# Designing a minibinder for SUS1

The target is transcription and mRNA export factor SUS1 from *Microbotryum*.

Target sequence: MSTLPTPSHPTPTEAQQLESALRDRLINSGENDRLLILLKQRLDKTGWQDQVRGIAREQARSDNVKLLSLVDQVEPTAFGLIPAEVTQEMEKLMAEFVKKNVE

Starting binder: MSAEEIKRRITREAKREARRLAREVKRETEGLPEEERRRIVREAVIELGSEALIVRRIALILEEAFKSAVRRVGGEQ

Folding the sequences together gives this model.
Amino acid sequence: MSTLPTPSHPTPTEAQQLESALRDRLINSGENDRLLILLKQRLDKTGWQDQVRGIAREQARSDNVKLLSLVDQVEPTAFGLIPAEVTQEMEKLMAEFVKKNVE
Amino acid sequence: MSAEEIKRRITREAKREARRLAREVKRETEGLPEEERRRIVREAVIELGSEALIVRRIALILEEAFKSAVRRVGGEQ
Repeated sequence: MSTLPTPSHPTPTEAQQLESALRDRLINSGENDRLLILLKQRLDKTGWQDQVRGIAREQARSDNVKLLSLVDQVEPTAFGLIPAEVTQEMEKLMAEFVKKNVE
Repeated sequence: MSAEEIKRRITREAKREARRLAREVKRETEGLPEEERRRIVREAVIELGSEALIVRRIALILEEAFKSAVRRVGGEQ
């Protein structure tokens, strides 16, 4: 006797509904704002925001730099400066929230 | 919200801030020498561009963490 899977893979609608519900919970509980503040604090302790401003100043030495072009030019370098410990902490805290709010 | 949707929202906010900046700079530099006006504009672009990048990257870090967490839970048997 063979067992057929349910009709195809779980539909994108079911996965999207789970994600949407978890996102609503994240926002409505205040956890999203808390994690945003914490992430800003962690990055500030490393000096990351100041490093970003320094890189932006160097890139803006040309006369024709526009706001969005500056952001796009600076972002790859700025991303490489983010300590892995900071992103790993955010991933851990977010995983803990999601696990708690699914069960 | 997808990473692309986050980028679009931050782009809209950055455009709104750029327009506000342009209006404010025009008012504040009326009558000033062109060289001084250019200096003021450059400093404002640096400040707003840095802030937009910081906000954009921070939002993407949180979104990627959230998407990863949801995938982990959704992939459990």

All structures and binding changes here are computational predictions, not measurements.

## Trial 1

Problem: Binder Ser2 sits in a loop, without lasting target contact. What does S2N do?

Solution: It is predicted to be harmless, and the starting design remains the incumbent (the best so far). Asn2 likewise engages nothing.

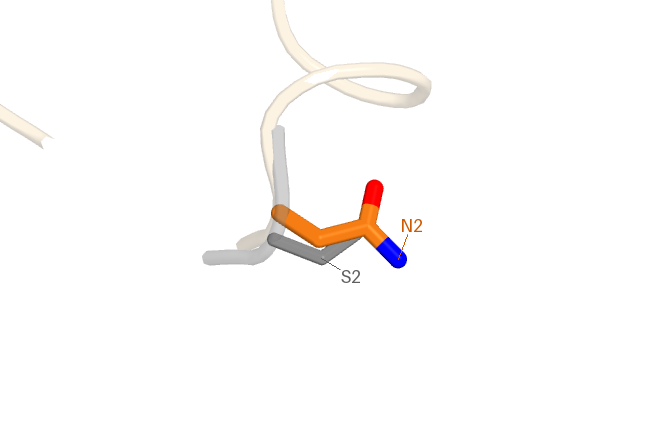
S2N, with the old side chain gray and the new orange; target residues, blue elsewhere, are too distant to appear. The close-ups each come from a single predicted structure, whose polar contacts are dashed; only those that persist from model to model count as bonds in the text.

## Trial 2

Problem: In the binder's first helix, Lys15 touches target Leu68. In its second, Gly49 grazes target Leu67 and Val71, while Ala59 and Gly74 lack partners. How does K15L/G49A/A59E/G74L fare?

Solution: The modelled interface improves, giving a new incumbent. Leu15 keeps target Leu68, Ala49 meets target Leu70, Glu59 stays free, and Leu74 reaches target Pro10, Ala15 and Leu18. Added nonpolar packing and replacing helical glycines plausibly help, though no mutation can be credited alone.

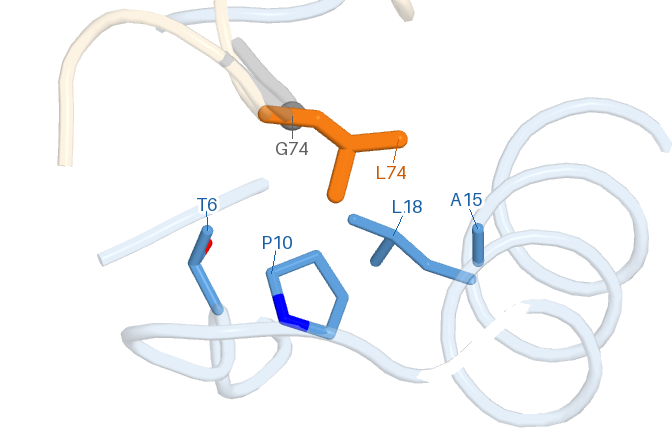
G74L beside target Thr6, Pro10, Ala15 and Leu18.

## Trial 3

Problem: Binder Ala14, in the first helix, brushes target Leu67. What follows from A14E?

Solution: Predicted binding is essentially unchanged, so the incumbent stays. Glu14 gives up a contact that apparently matters little.

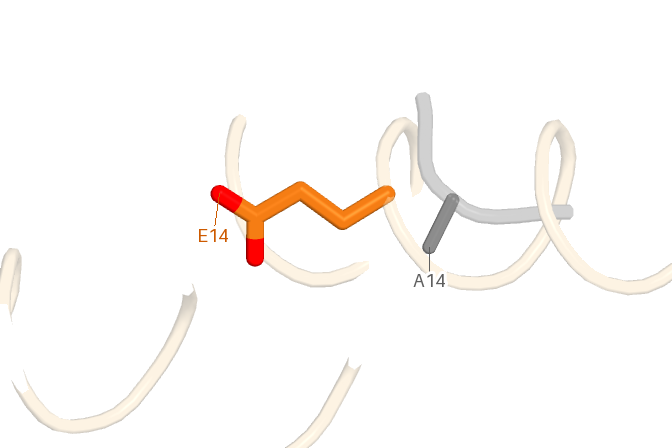
A14E, with no target residue near enough to draw.

## Trial 4

Problem: Binder Glu43, in the second helix, forms a salt bridge with target Arg57. What does E43L do?

Solution: It is superior by the score and is carried forward. Binder Leu43 has no lasting partner, but neighbouring Arg42 gains target Val65 and no longer crowds the positive target Arg57. Any benefit may be indirect.

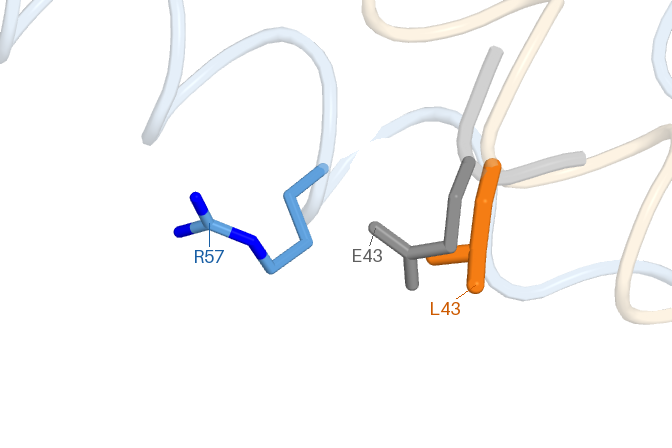
E43L beside target Arg57.

## Trial 5

Problem: Binder Leu48 grazes target Leu67, Ala49 touches target Leu70, and Arg56 pairs with target Glu75. Binder Phe66 nestles among target Glu19, Leu22, Arg23, Leu26, Met94 and Val98. How does L48Q/A49E/R56W/F66A compare?

Solution: It is predicted to bind far worse and is discarded. Gln48 loses contact, Glu49 meets target Leu68, Trp56 lies against target Glu75 and Phe79 without the salt bridge, and Ala66 retains only target Met94. An emptied pocket and a charge beside nonpolar surface are both plausible causes.

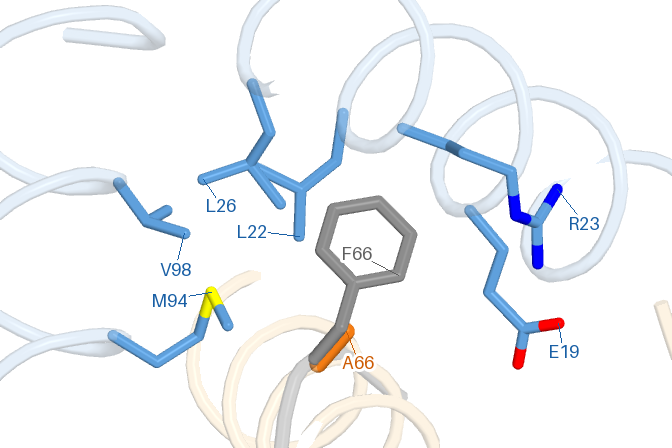
F66A amid target Leu22, Leu26, Met94 and Val98.

## Trial 6

Problem: Binder Ala49 rests against target Leu70. What happens with A49L?

Solution: The modelled interface deteriorates, so alanine stays. Leu49 adds target Val71, but the binder's first helix trades target Leu68 for Glu75 and Phe79. The extra bulk probably shifts how the binder sits.

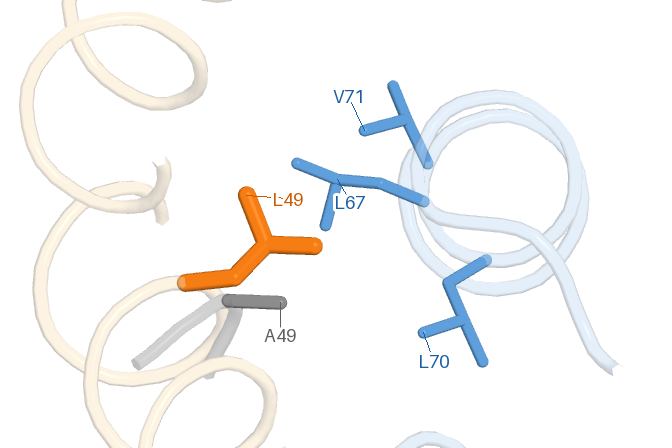
A49L beside target Leu67, Leu70 and Val71.

## Trial 7

Problem: The binder's terminal Gln77 touches target Ser8. What does Q77D change?

Solution: The prediction hardly moves, and the incumbent stands. Asp77 releases that serine, suggesting the contact is dispensable.

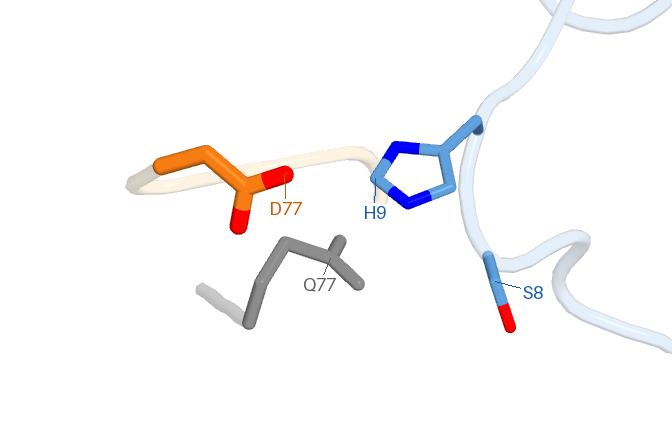
Q77D near target Ser8 and His9, with the old binder overlaid on the new pose.

## Trial 8

Problem: Binder Phe66 fills the pocket around target Leu22, Leu26, Met94 and Val98. How does F66L fare?

Solution: It is predicted to be harmful and is dropped. Leu66 keeps target Leu22, Arg23 and Met94 but loses Glu19, Leu26 and Val98, while binder Lys67 loses its salt bridge to target Glu19. Leucine may fill this pocket less completely.

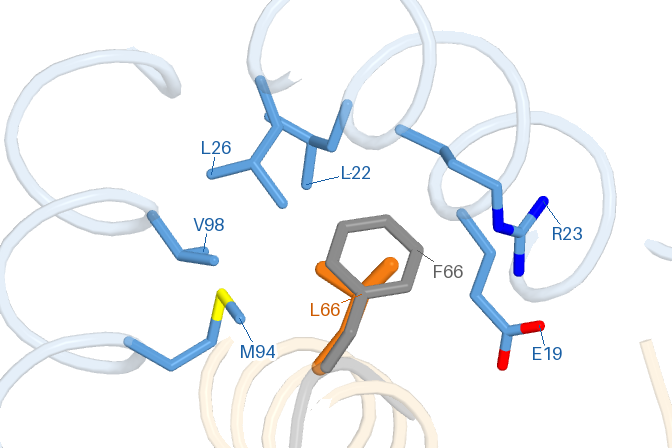
F66L amid target Leu22, Arg23, Leu26 and Met94.

## Trial 9

Problem: On the binder, Arg57 touches target Trp48, Phe79 and Ile82; Ile58 touches target Leu39, Lys40 and Leu43; Ala65 touches target Glu91 and Met94; and Val73 touches target Val98 and Val102. What does R57M/I58M/A65R/V73R do?

Solution: The variant is inferior by the score and is set aside. Met57 exchanges target Ile82 for Ala78, and Met58 keeps isoleucine's partners. Arg65 bridges to target Glu91 but loses Met94, while Arg73 adds a hydrogen bond to the backbone of target Glu103. These polar gains perhaps fail to offset disturbed packing.

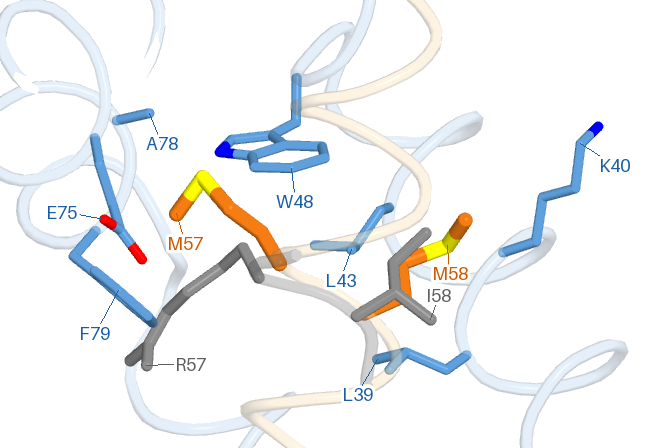
R57M/I58M near target Leu39, Leu43, Trp48 and Phe79.

## Trial 10

Problem: Binder Leu60, in the second helix, has no regular target partner. What comes of L60E?

Solution: It is predicted to be helpful and joins the incumbent. Glu60 only skims target Phe79, which binder Arg56 now leans against. Glutamate might steady that arginine from one turn away, or simply suit an exposed position.

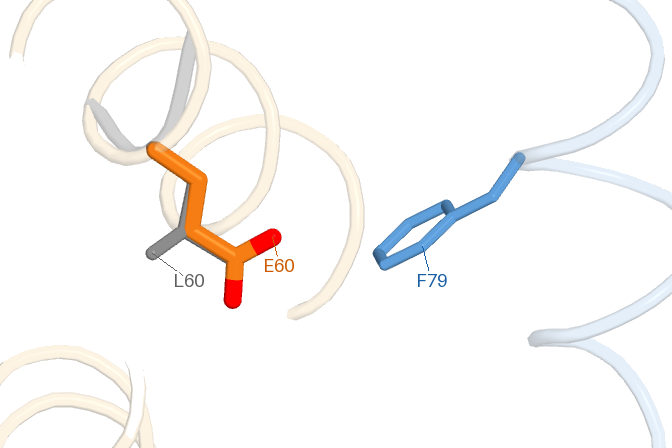
L60E beside target Phe79.

## Trial 11

Problem: Binder Ile54 lies against target Trp48, Gln49 and Val52. How does I54G compare?

Solution: The modelled interface deteriorates sharply, so isoleucine stays. Gly54 scarcely reaches target Trp48 and Gln49 and loses Val52. Glycine probably leaves a cavity and may also loosen the helix.

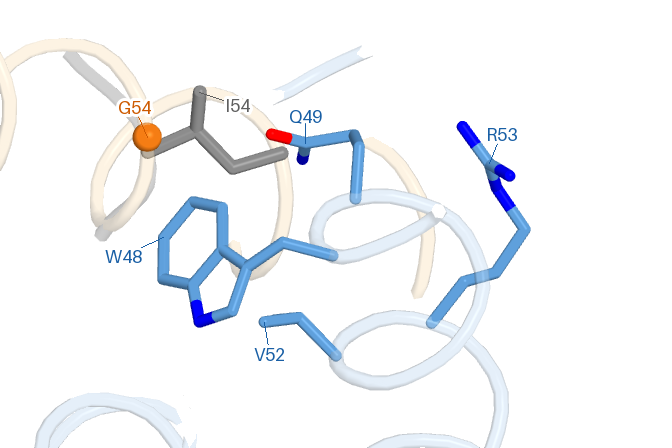
I54G beside target Trp48, Gln49, Val52 and Arg53.

## Trial 12

Problem: In the present incumbent, binder Phe66 touches target Glu19, Leu22, Arg23, Leu26 and Met94. What does F66L do here?

Solution: It scores about level, and phenylalanine is kept. Leu66 holds only target Arg23 and Met94, while binder Val70 gains target Leu18. Unlike in trial 8, binder Lys67 keeps its salt bridge, so leucine's cost may depend on its surroundings.

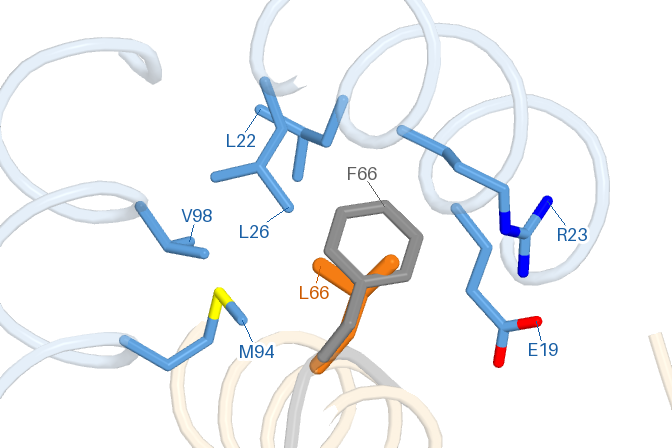
F66L amid target Glu19, Leu22, Arg23 and Met94.

## Trial 13

Problem: Binder Glu51 and Glu60 skim target Arg53 and Phe79, respectively. Binder Ala69 touches target Met94, Ala95 and Val98, and Val73 touches target Thr6, Val98 and Val102. How does E51Q/E60D/A69V/V73A fare?

Solution: It is predicted to bind worse, leaving the incumbent in place. Gln51 stays peripheral, Asp60 loses contact, Val69 adds target Glu91, and Ala73 only grazes target Thr6 and Val98. Binder Ala65 loses target Met94, possibly through crowding by Val69, but the cause is not isolated.

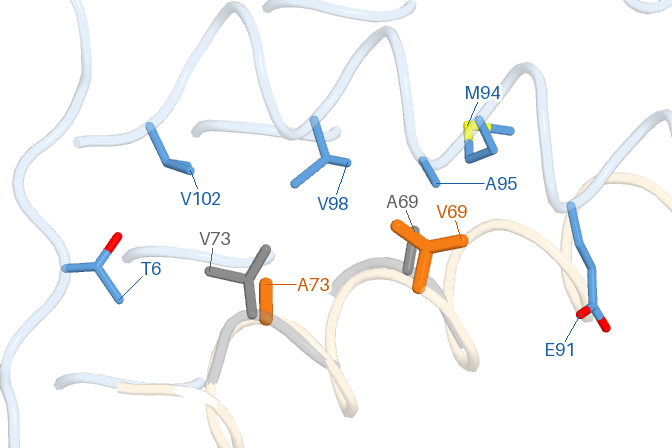
A69V/V73A near target Glu91, Met94, Val98 and Val102.

## Trial 14

Problem: Binder Glu63 pairs with target Arg23 and lies near target Glu19. What does E63A do?

Solution: It is predicted to be harmless but is not adopted. Ala63 sheds both an attraction and a repulsion, which may cancel.

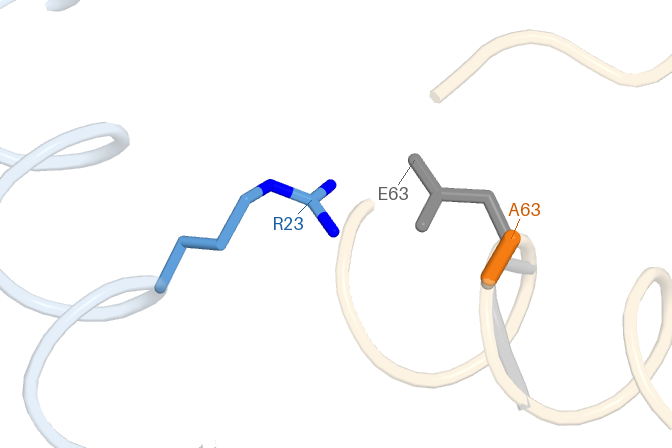
E63A beside target Arg23.

## Trial 15

Problem: Binder Leu43 makes no persistent target contact. What follows from the reversal L43E?

Solution: Predicted binding is similar, and leucine stays. Glu43 restores the salt bridge to target Arg57. The contacts do not explain why trial 4's gain is not undone.

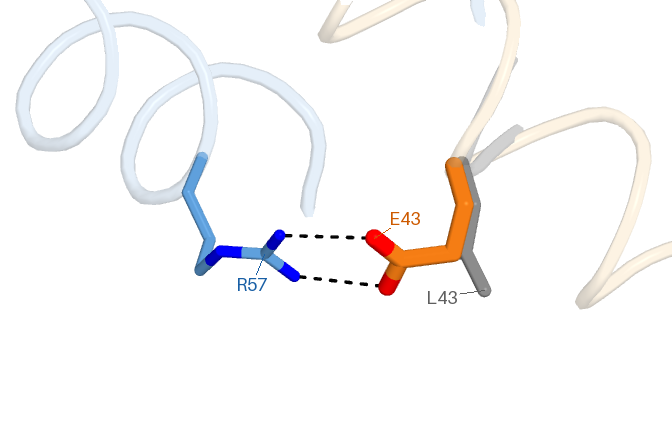
L43E beside target Arg57.

## Trial 16

Problem: On the binder, Val45 touches target Val65 and Leu67; Ser50 touches target Arg53; Leu62 touches target Leu35, Leu36 and Leu39; and Lys67 pairs with target Glu19. How does V45T/S50T/L62R/K67P compare?

Solution: It is far inferior by the score and is rejected. Thr45 keeps only target Leu67, and Thr50 moves to target Gln49 and Val52. Arg62 abandons the leucines, hydrogen-bonding to target Asn32 but approaching the positive Arg23, while Pro67 loses the salt bridge. Lost packing, repulsion and a helix-breaking proline could all contribute.

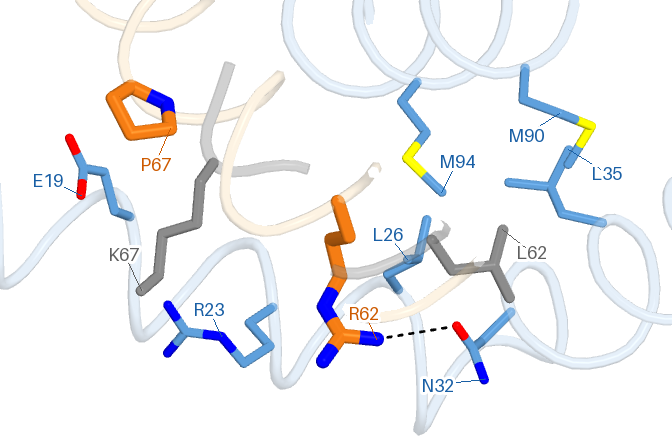
L62R/K67P near target Glu19, Arg23, Asn32 and Leu35.

## Trial 17

Problem: Binder Arg42 rests on target Ala60 and Val65. What does R42K change?

Solution: The modelled interface is about as good, and arginine remains. Lys42 keeps those partners, hydrogen-bonds to the backbone of target Ala60 and Arg61, and bridges to target Asp63. Competition from water may limit these bonds' value.

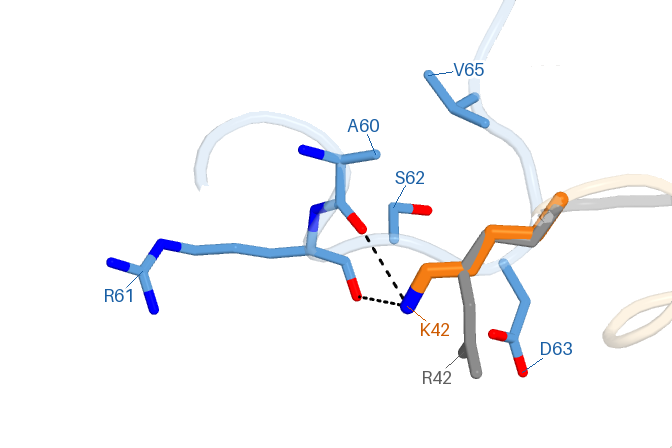
R42K beside target Ala60, Arg61, Asp63 and Val65.

## Trial 18

Problem: Binder Val45 contacts target Val65 and Leu67. What happens with V45I?

Solution: The score barely shifts, so the incumbent holds. Ile45 keeps the same partners, although binder Arg42 loses target Ala60. The site seems to tolerate extra bulk without rewarding it.

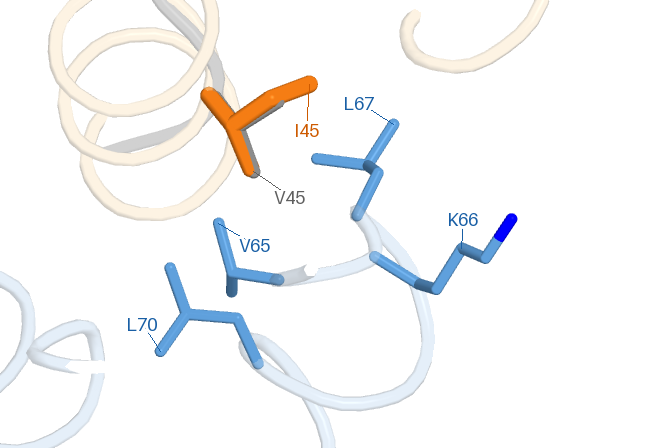
V45I beside target Val65, Lys66, Leu67 and Leu70.

## Trial 19

Problem: Binder Val73 meets target Thr6, Val98 and Val102. What does V73A do alone?

Solution: It is predicted to be harmless, though valine is retained. Ala73 merely brushes those residues. This packing appears optional, suggesting that trial 13's decline involves its other mutations.

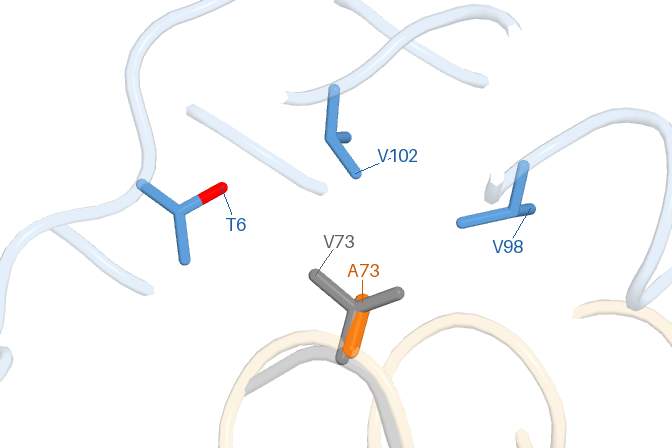
V73A beside target Thr6, Val98 and Val102.

## The final design

The overall best comes from trial 10 and carries K15L/E43L/G49A/A59E/L60E/G74L. It is predicted to bind far better than the start, with a confidently modelled interface.

Final binder: MSAEEIKRRITREALREARRLAREVKRETEGLPEEERRRIVRLAVIELASEALIVRRIEEILEEAFKSAVRRVLGEQ

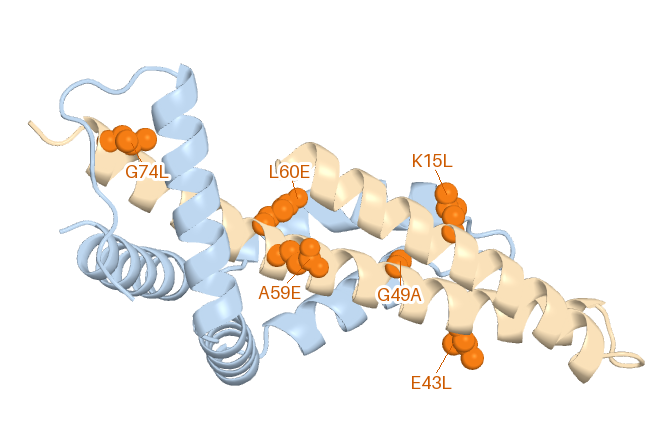
The final complex, with the target pale blue, the binder pale orange and mutated side chains as orange spheres.

## What this target wants

The predictions favor a long binder helix presenting a mostly nonpolar face. The clearest requirement is a substantial hydrophobic side chain at position 54, against target Trp48 and Val52. Binder Ile58, Ile61 and Leu62 extend that face around target Leu39, though none is tested alone. At binder position 66, phenylalanine is safest, since leucine is tolerated only in one background.

The favored binder keeps alanine at 49, 65 and 69, Arg56 paired with target Glu75, and glutamate at 60. Its Leu74, part of a helpful combination, reaches the target's N-terminal region. Binder positions 42, 45, 63 and 73 accept some change, and extra salt bridges bring no dependable predicted gain.

The predictions argue against glycine at 54 and bulk at 49. Less certainly, because these mutations come in groups, they also disfavor alanine at 66, charge at 62 and proline within the binding helix.